The binder covers a patch of beta sheet and neighboring loops on a TfoX/Sxy family protein from Actinomycetota. The strands offer methionines, leucines and a tryptophan, with arginines alongside, while the loops add a phenylalanine, more methionines and several charged side chains.

The target sequence: MTAQTPQEALARRIRRVLAGRQTREVSMFGGLSFMVDESLAVAARRDGSLLVRVDPAERDEVMQRPGAGPALMKSGRAMGDGWLAVAPDAVVDDDAVGFWVDVGLAARPQ

The starting design, an 85-residue minibinder: MSVRERIAEILRELRRLIREAERSFSGPRGKKLLRQALNKLNLLEIARIEEVEDEEDEEEIERQLEKIKRRIERLLRRRRRRRRR

Here is the predicted structure of the unmutated complex.
Amino acid sequence: MTAQTPQEALARRIRRVLAGRQTREVSMFGGLSFMVDESLAVAARRDGSLLVRVDPAERDEVMQRPGAGPALMKSGRAMGDGWLAVAPDAVVDDDAVGFWVDVGLAARPQ
Amino acid sequence: MSVRERIAEILRELRRLIREAERSFSGPRGKKLLRQALNKLNLLEIARIEEVEDEEDEEEIERQLEKIKRRIERLLRRRRRRRRR
Repeated sequence: MTAQTPQEALARRIRRVLAGRQTREVSMFGGLSFMVDESLAVAARRDGSLLVRVDPAERDEVMQRPGAGPALMKSGRAMGDGWLAVAPDAVVDDDAVGFWVDVGLAARPQ
Repeated sequence: MSVRERIAEILRELRRLIREAERSFSGPRGKKLLRQALNKLNLLEIARIEEVEDEEDEEEIERQLEKIKRRIERLLRRRRRRRRR
């Protein structure tokens, strides 16, 4: 058995944080998205970073947290104000993952 | 199928869902269709972060997504106004 990838390690933390909720995982293009009540909550990227949708009005506030930054495409361009990426070393414990999951859950439309 | 072709297919499906949601705007079916469209939009955004490398492709995809986002935002505003009345 090979060593666990950064994405797999993050996914395990996300599953623990989401325990007890109605969830579904969607794998697409190498990313692993976590749907809660059939809406996106967060995604685990291949590199072990967490991808989080955010309300643009709250973006500047939550961006101040450690490891948070713009979600960048491979070209280096930022996606848009509705997305953040959180560095792998900032999502290594369940409390940090829990915070960002709550951010993503709050960003979903009503 | 190439990354470009897969994304084009997702965009066509997304536009179809939006058209259906627009036609069923005030009913529960329209709400379900809009949620499906938002989920597919979010999954497409995630896909392009991981797979799209060509800057010209990024710009074209962004133009198409911006049009789609404006249509979705209009539908969301219309639904909120309806429920408040």

The binder has three helices. The second supplies most of the interface, the first reaches the target's Met28 and Phe29, and the third meets the target loop running from Met73 to Arg77. Each mutant is made from the running best, which at first is the starting design. All structures and binding outcomes here are computed, and none has been measured.

## Position 55

We begin with aspartate in place of Glu55, a third-helix residue with no lasting contact on the target. If this substitution is introduced, predicted binding stays about the same.

Asp55 only grazes the target's Ser75. Shortening a peripheral side chain while keeping its charge probably changes little, and the starting design remains the running best.

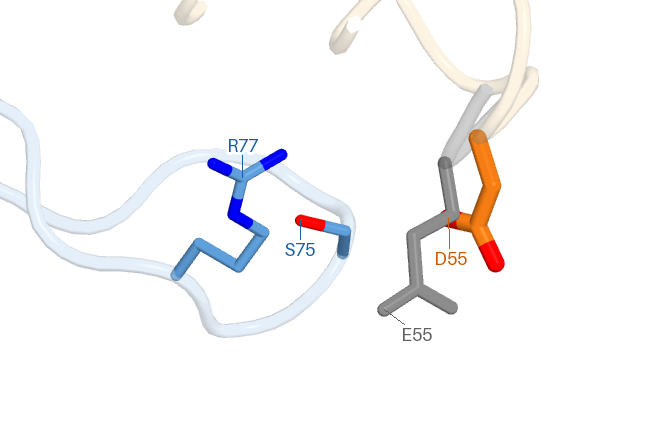
Aspartate in place of Glu55, with the old side chain in gray, the new one in orange, and the target's Ser75 and Arg77 in blue. These views use one predicted model apiece and draw its polar contacts as dashes; the text follows the consensus of the predictions, so the two can differ.

## Positions 42 and 46

This mutant has isoleucine in place of Asn42 and tryptophan in place of Ile46, both on the second helix. Both old residues rest against the target's Leu40 and Trp83, and Ile46 also meets its Ala43 and Leu51. The mutant's predicted binding underperforms the running best.

No reliable bound arrangement emerges, so there are no new contacts to read. Tryptophan may be too bulky to sit against the sheet here, but neither substitution can be blamed alone. Both are dropped.

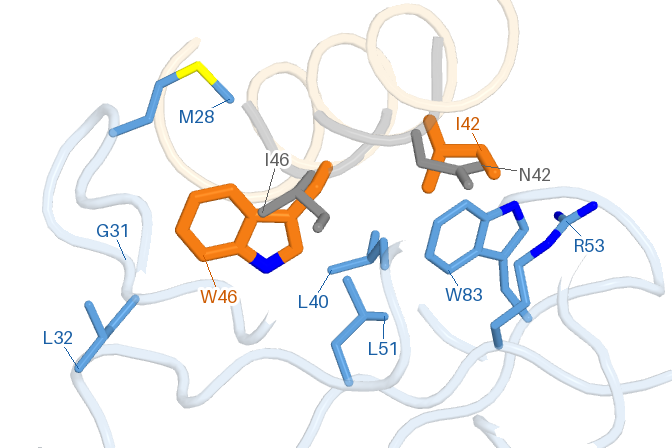
Isoleucine in place of Asn42 and tryptophan in place of Ile46, with target residues including Leu40, Leu51 and Trp83.

## Position 51

Next is alanine in place of Glu51, which lies late in the second helix, touching the target's Phe29 and forming a salt bridge with its Arg46. After this substitution, the binder shows a predicted gain in affinity over the running best.

Ala51 loses the salt bridge but stays against Phe29. The binder's Val3 now reaches that ring while its Ile10 lets go, and its Leu43 leaves the target's Val26. A small nonpolar neighbor may suit the aromatic ring better than a carboxylate does. Ala51 is carried forward.

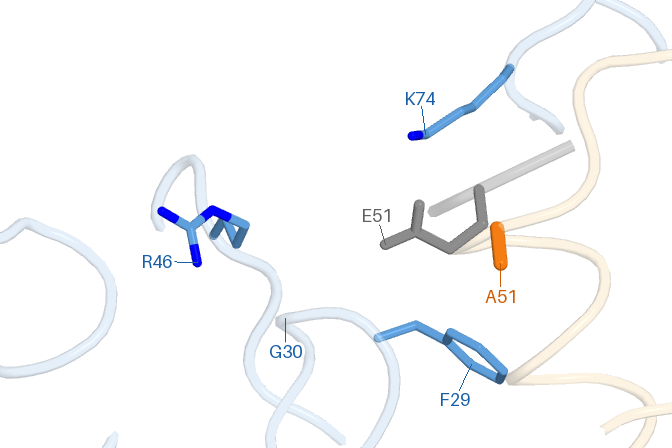
Alanine in place of Glu51, with the target's Phe29, Gly30, Arg46 and Lys74.

## Position 31

Here arginine goes in place of Lys31, a second-helix residue that just brushes the target's terminal Gln110. With this change, binding is expected to hold roughly steady.

Arg31 makes no persistent contact, although the binder's Glu50 settles against the target's Arg45. Swapping positive charges at the fringe seems to matter little, and lysine stays.

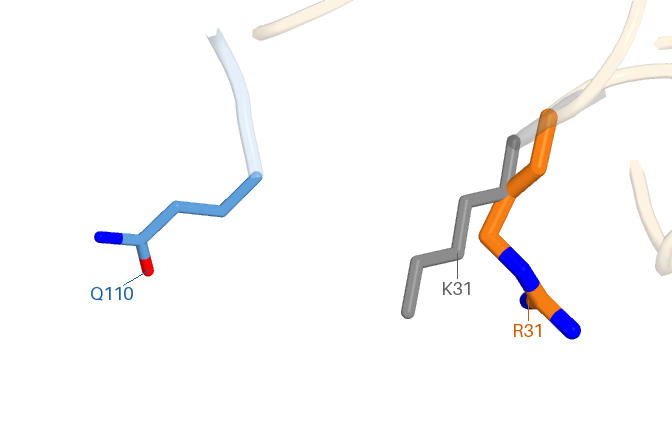
Arginine in place of Lys31, with the target's Gln110.

## Positions 42 and 43

This mutant puts aspartate in place of Asn42 and phenylalanine in place of Leu43. In the running best, Asn42 touches the target's Leu40 and Trp83 and hydrogen-bonds to its Arg53, while Leu43 leans on its Met28. In modelled binding, the mutant outperforms the running best.

Asp42 forms a salt bridge with Arg53 and a hydrogen bond to the backbone of Leu40. Phe43 spreads across the target's Val26, Met28 and Met35. Charge pairing, fuller coverage of these nonpolar strand residues, or both could explain the gain, which comes even though the binder's Val3 and Ile46 each lose some packing. Both substitutions are kept.

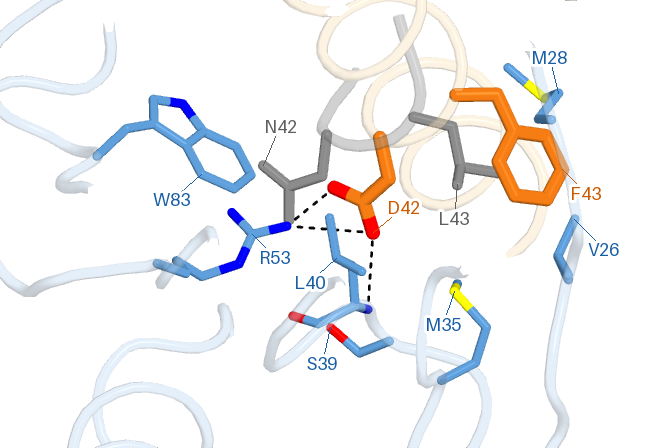
Aspartate in place of Asn42 and phenylalanine in place of Leu43, with target residues including Val26, Met28, Met35, Leu40 and Arg53.

## Position 59

On the third helix, arginine goes in place of Glu59, which has only a glancing contact with the target's Arg77. Afterward, computed affinity is on a par with the running best.

Arg59 lies against Arg77, as the binder's Glu58 now does too. The added packing may offset the cost of bringing like charges together. The substitution is not kept.

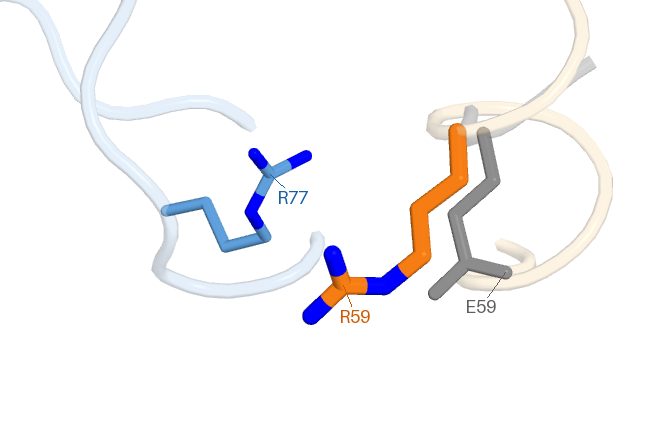
Arginine in place of Glu59, with the target's Arg77.

## Position 49

This mutant has tryptophan in place of Ile49, a second-helix residue nestled among the target's Arg45, Leu51, Ala71, Leu72 and Met79. If tryptophan is introduced, predicted binding is largely unchanged.

Trp49 trades Ala71 and Leu72 for the target's Ala43 and makes a backbone hydrogen bond to Arg45. Elsewhere, the binder's Glu45 leaves Met79, and its Glu53 loses a salt bridge to the target's Lys74. Gains and losses plausibly cancel, and isoleucine stays.

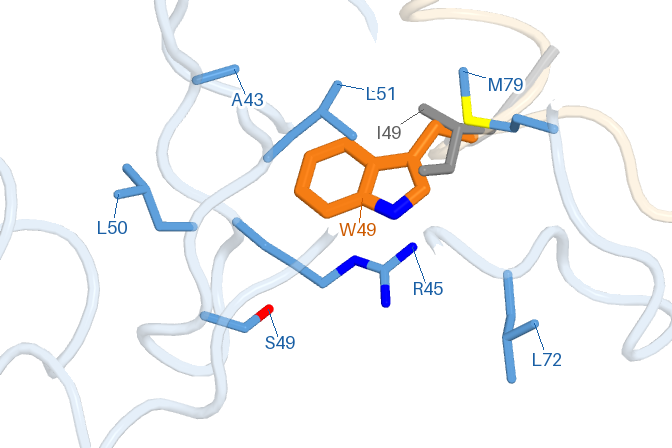
Tryptophan in place of Ile49, with target residues including Ala43, Arg45, Leu51 and Met79.

## Position 35

Glutamine goes in place of Arg35, which skims the target's Asp37 from the second helix. This mutant's computed binding parallels the running best.

Gln35 makes only light contact with the target's Asp37 and Glu38, suggesting that the arginine gains little from these nearby acids. The running best is unchanged.

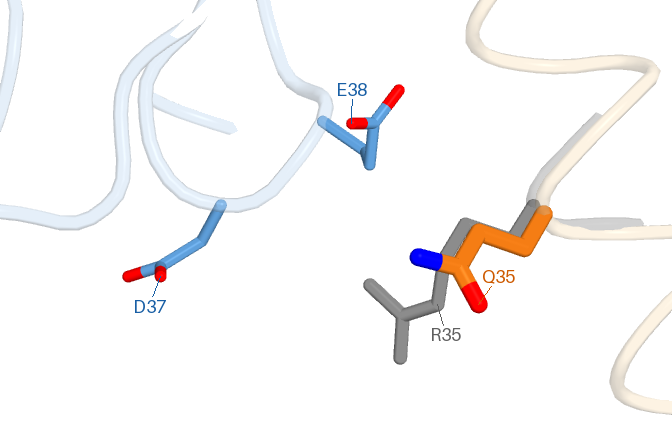
Glutamine in place of Arg35, with the target's Asp37 and Glu38.

## Position 45

Next comes arginine in place of Glu45, a second-helix residue lying against the target's Met79 and Trp83. After this charge reversal, the binder shows a large loss in predicted affinity relative to the running best.

The arginine keeps Trp83 but loses Met79, and the binder's Asp42 gives up its hydrogen bond to the target's Leu40 backbone. Packing gained elsewhere does not compensate. A likely cause is the positive charge placed near the target's Arg53. The mutant is discarded.

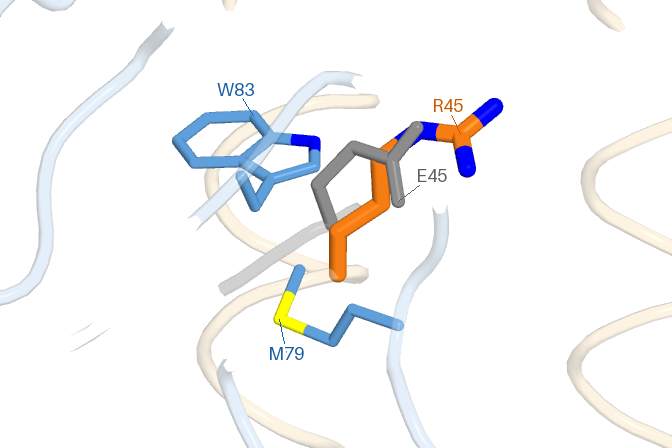
Arginine in place of Glu45, with the target's Met79 and Trp83.

## Positions 6, 42 and 58

This mutant changes every helix, with tyrosine in place of Arg6, asparagine in place of Asp42 and asparagine in place of Glu58. Arg6 touches the target's Phe29, and Asp42 holds its Leu40 and Arg53. Glu58 meets the target's Met73, hydrogen-bonds to its Ser75 and pairs with its Arg77. If all three are introduced, predicted binding weakens sharply.

Tyr6 covers the target's Met28 and Phe29, Asn42 has a hydrogen bond to Arg53 instead of a salt bridge, and Asn58 retains only Met73. Removing acidic partners from both arginines probably hurts, though the individual effects cannot be separated. None is kept.

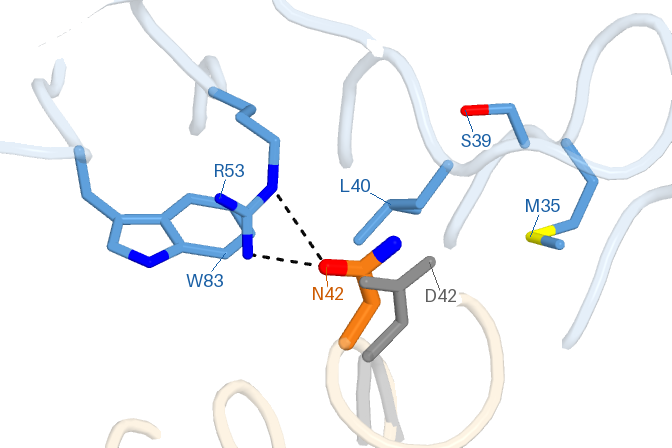
Asparagine in place of Asp42, with target residues including Leu40, Arg53 and Trp83.

## Position 45 again

Now aspartate goes in place of Glu45, shortening the side chain that rests on the target's Met79 and Trp83. The mutant is predicted to outperform the running best.

Asp45 keeps both contacts and adds a hydrogen bond to Trp83 and a salt bridge to the target's Arg53. The shorter chain appears to position its carboxylate well. The binder's Asp42 loses its hydrogen bond to the target backbone here too, so that loss alone is unlikely to explain the arginine mutant's result. Asp45 joins the running best.

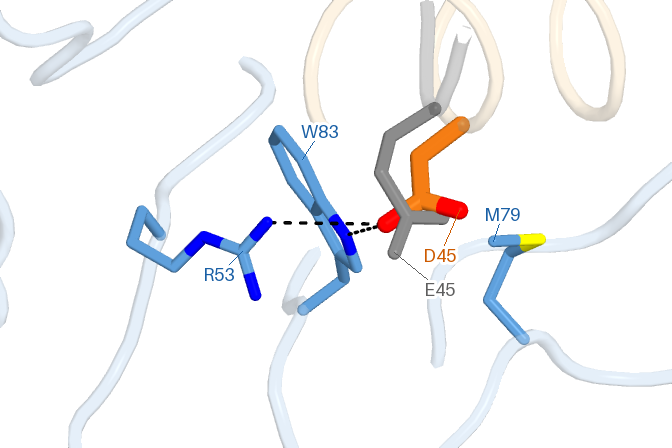
Aspartate in place of Glu45, with the target's Arg53, Met79 and Trp83.

## Position 53

This mutant has lysine in place of Glu53, which touches the target's Lys74 from the loop after the second helix. After the swap, modelled affinity matches the running best.

Lys53 still lies against Lys74 despite the like charge, perhaps because both flexible side chains can turn their tips toward water. Glutamate is retained.

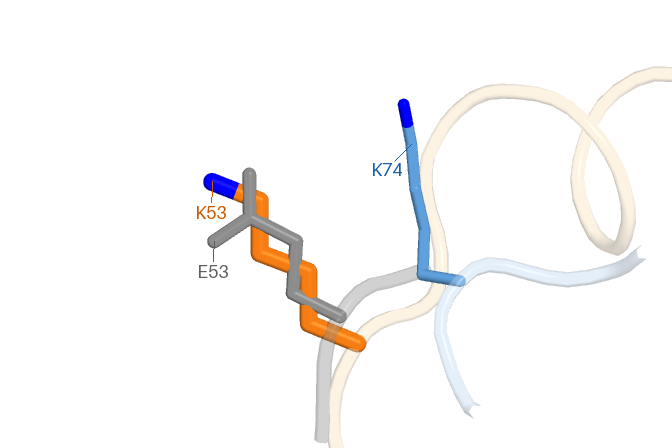
Lysine in place of Glu53, with the target's Lys74.

## Position 50

Asparagine goes in place of Glu50, a second-helix residue that touches the target's Phe29 and forms a salt bridge with its Arg45. If this substitution is made, binding is expected to improve.

Asn50 hydrogen-bonds to both Arg45 and the backbone of Phe29. An amide can donate as well as accept hydrogen bonds, which may let it link the target's strand and loop in a way glutamate cannot. Asn50 is carried forward.

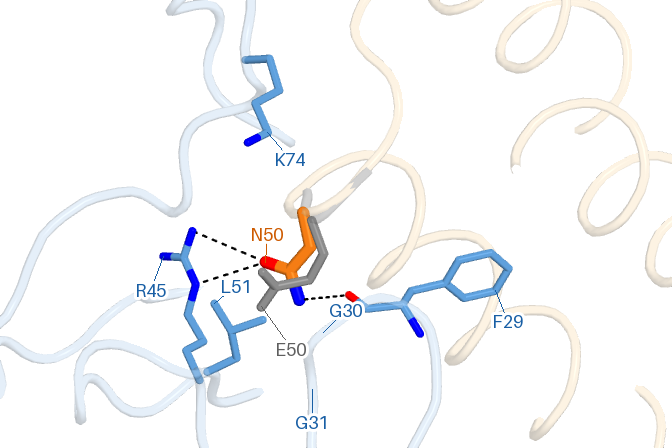
Asparagine in place of Glu50, with target residues including Phe29, Gly30 and Arg45.

## Positions 42, 45 and 48

Here the second helix takes leucine in place of Asp42, glutamate in place of Asp45 and leucine in place of Arg48. Both aspartates pair with the target's Arg53. Asp42 also touches its Leu40, Asp45 its Met79 and Trp83, and Arg48 its Met79. The mutant's predicted binding surpasses the running best.

Leu42 fits against Leu40, Arg53 and Trp83, while Leu48 spans the target's Met73 and Met79. Glu45 preserves the aspartate's packing and its hydrogen bond to Trp83, and the binder's Phe43 now reaches Leu40. Broader nonpolar contact seems to outweigh the lost salt bridges, though no single substitution can take the credit. All three are kept.

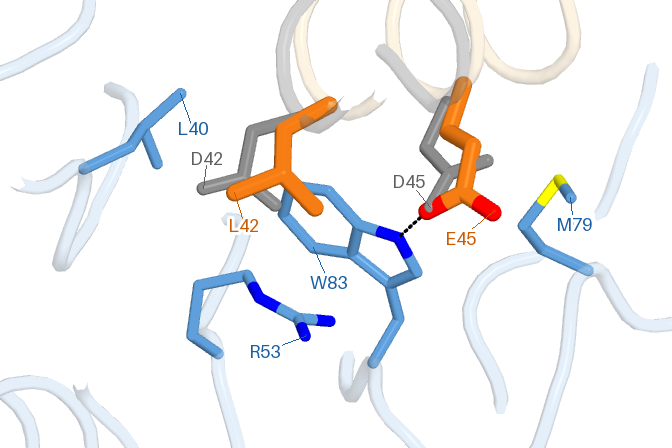
Leucine in place of Asp42 and glutamate in place of Asp45, with the target's Leu40, Arg53, Met79 and Trp83.

## Position 53 again

Alanine goes in place of Glu53, which by now only brushes the target's Lys74. After this substitution, predicted affinity is level with the running best.

Ala53 has no stable partner, and nearby contacts reshuffle. Together with the lysine mutant, this suggests that the loop position contributes little. The substitution is set aside.

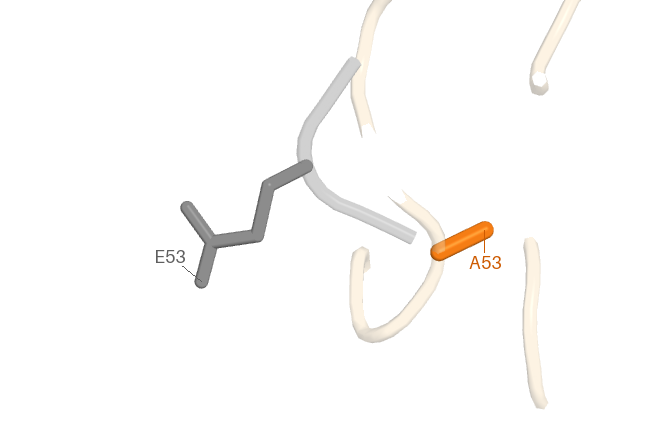
Alanine in place of Glu53, with the old binder overlaid on the new pose and no target residue near enough to draw.

## Position 84

This mutant has alanine in place of Arg84, which sits in the binder's tail without any regular contact with the target. If alanine is introduced, computed binding stays about the same.

Ala84 is equally detached, presumably because the tail lies outside the interface. The running best stands.

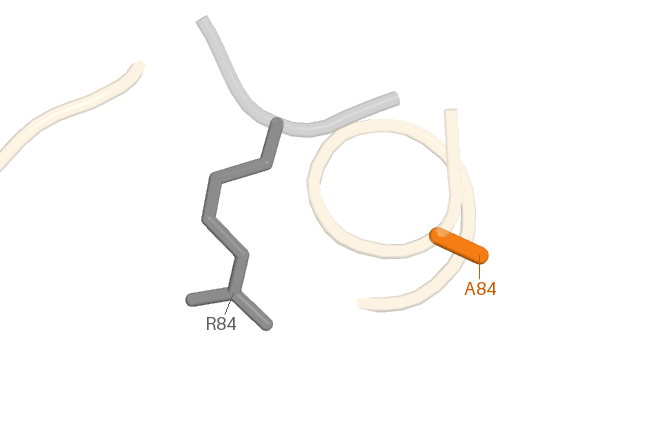
Alanine in place of Arg84, with the old binder overlaid on the new pose and no target residue within drawing range.

## What the target wants

The best design overall carries Leu42, Phe43, Leu48, Asn50 and Ala51, with position 45 back at its original glutamate. It is predicted to bind far better than the start, and its interface is modelled with confidence.

Its sequence: MSVRERIAEILRELRRLIREAERSFSGPRGKKLLRQALNKLLFLEIALINAVEDEEDEEEIERQLEKIKRRIERLLRRRRRRRRR

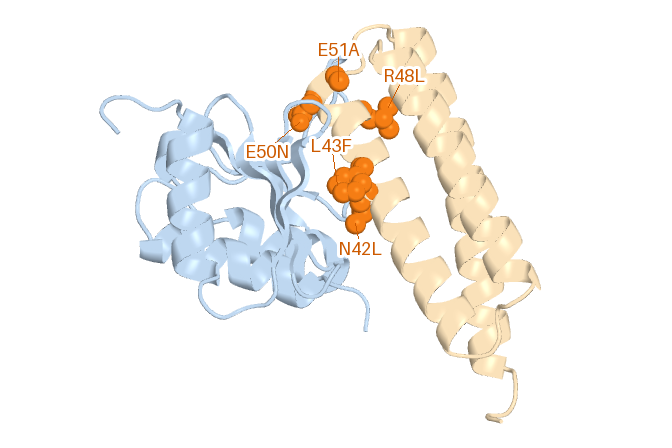
The whole final complex, with the target in pale blue, the binder in pale orange and side chains that differ from the start as orange spheres.

The predictions favor a largely nonpolar face on the binder's second helix. Phe43 covers the target's Val26, Met28, Met35 and Leu40. The binder's Leu42, Ile46 and Ile49 gather around the target's Trp83, and Leu48 meets the target's Met73 and Met79. The new residues at 42, 43 and 48 arrive in combinations, so their separate worth is uncertain. Around the target's Phe29, which the first helix also covers, the favored choices are a small side chain at binder position 51 and a hydrogen-bonding amide at 50, each at the expense of a salt bridge.

The predictions also favor an acid at binder position 45 that can hydrogen-bond to Trp83, and probably Glu58 facing the target's Ser75 and Arg77. They argue against arginine at 45 and, less certainly, against great bulk at 46 or removing the acid at 58. The substitutions tried at peripheral binder positions 31, 35, 53, 55, 59 and 84 leave predicted binding about where it was.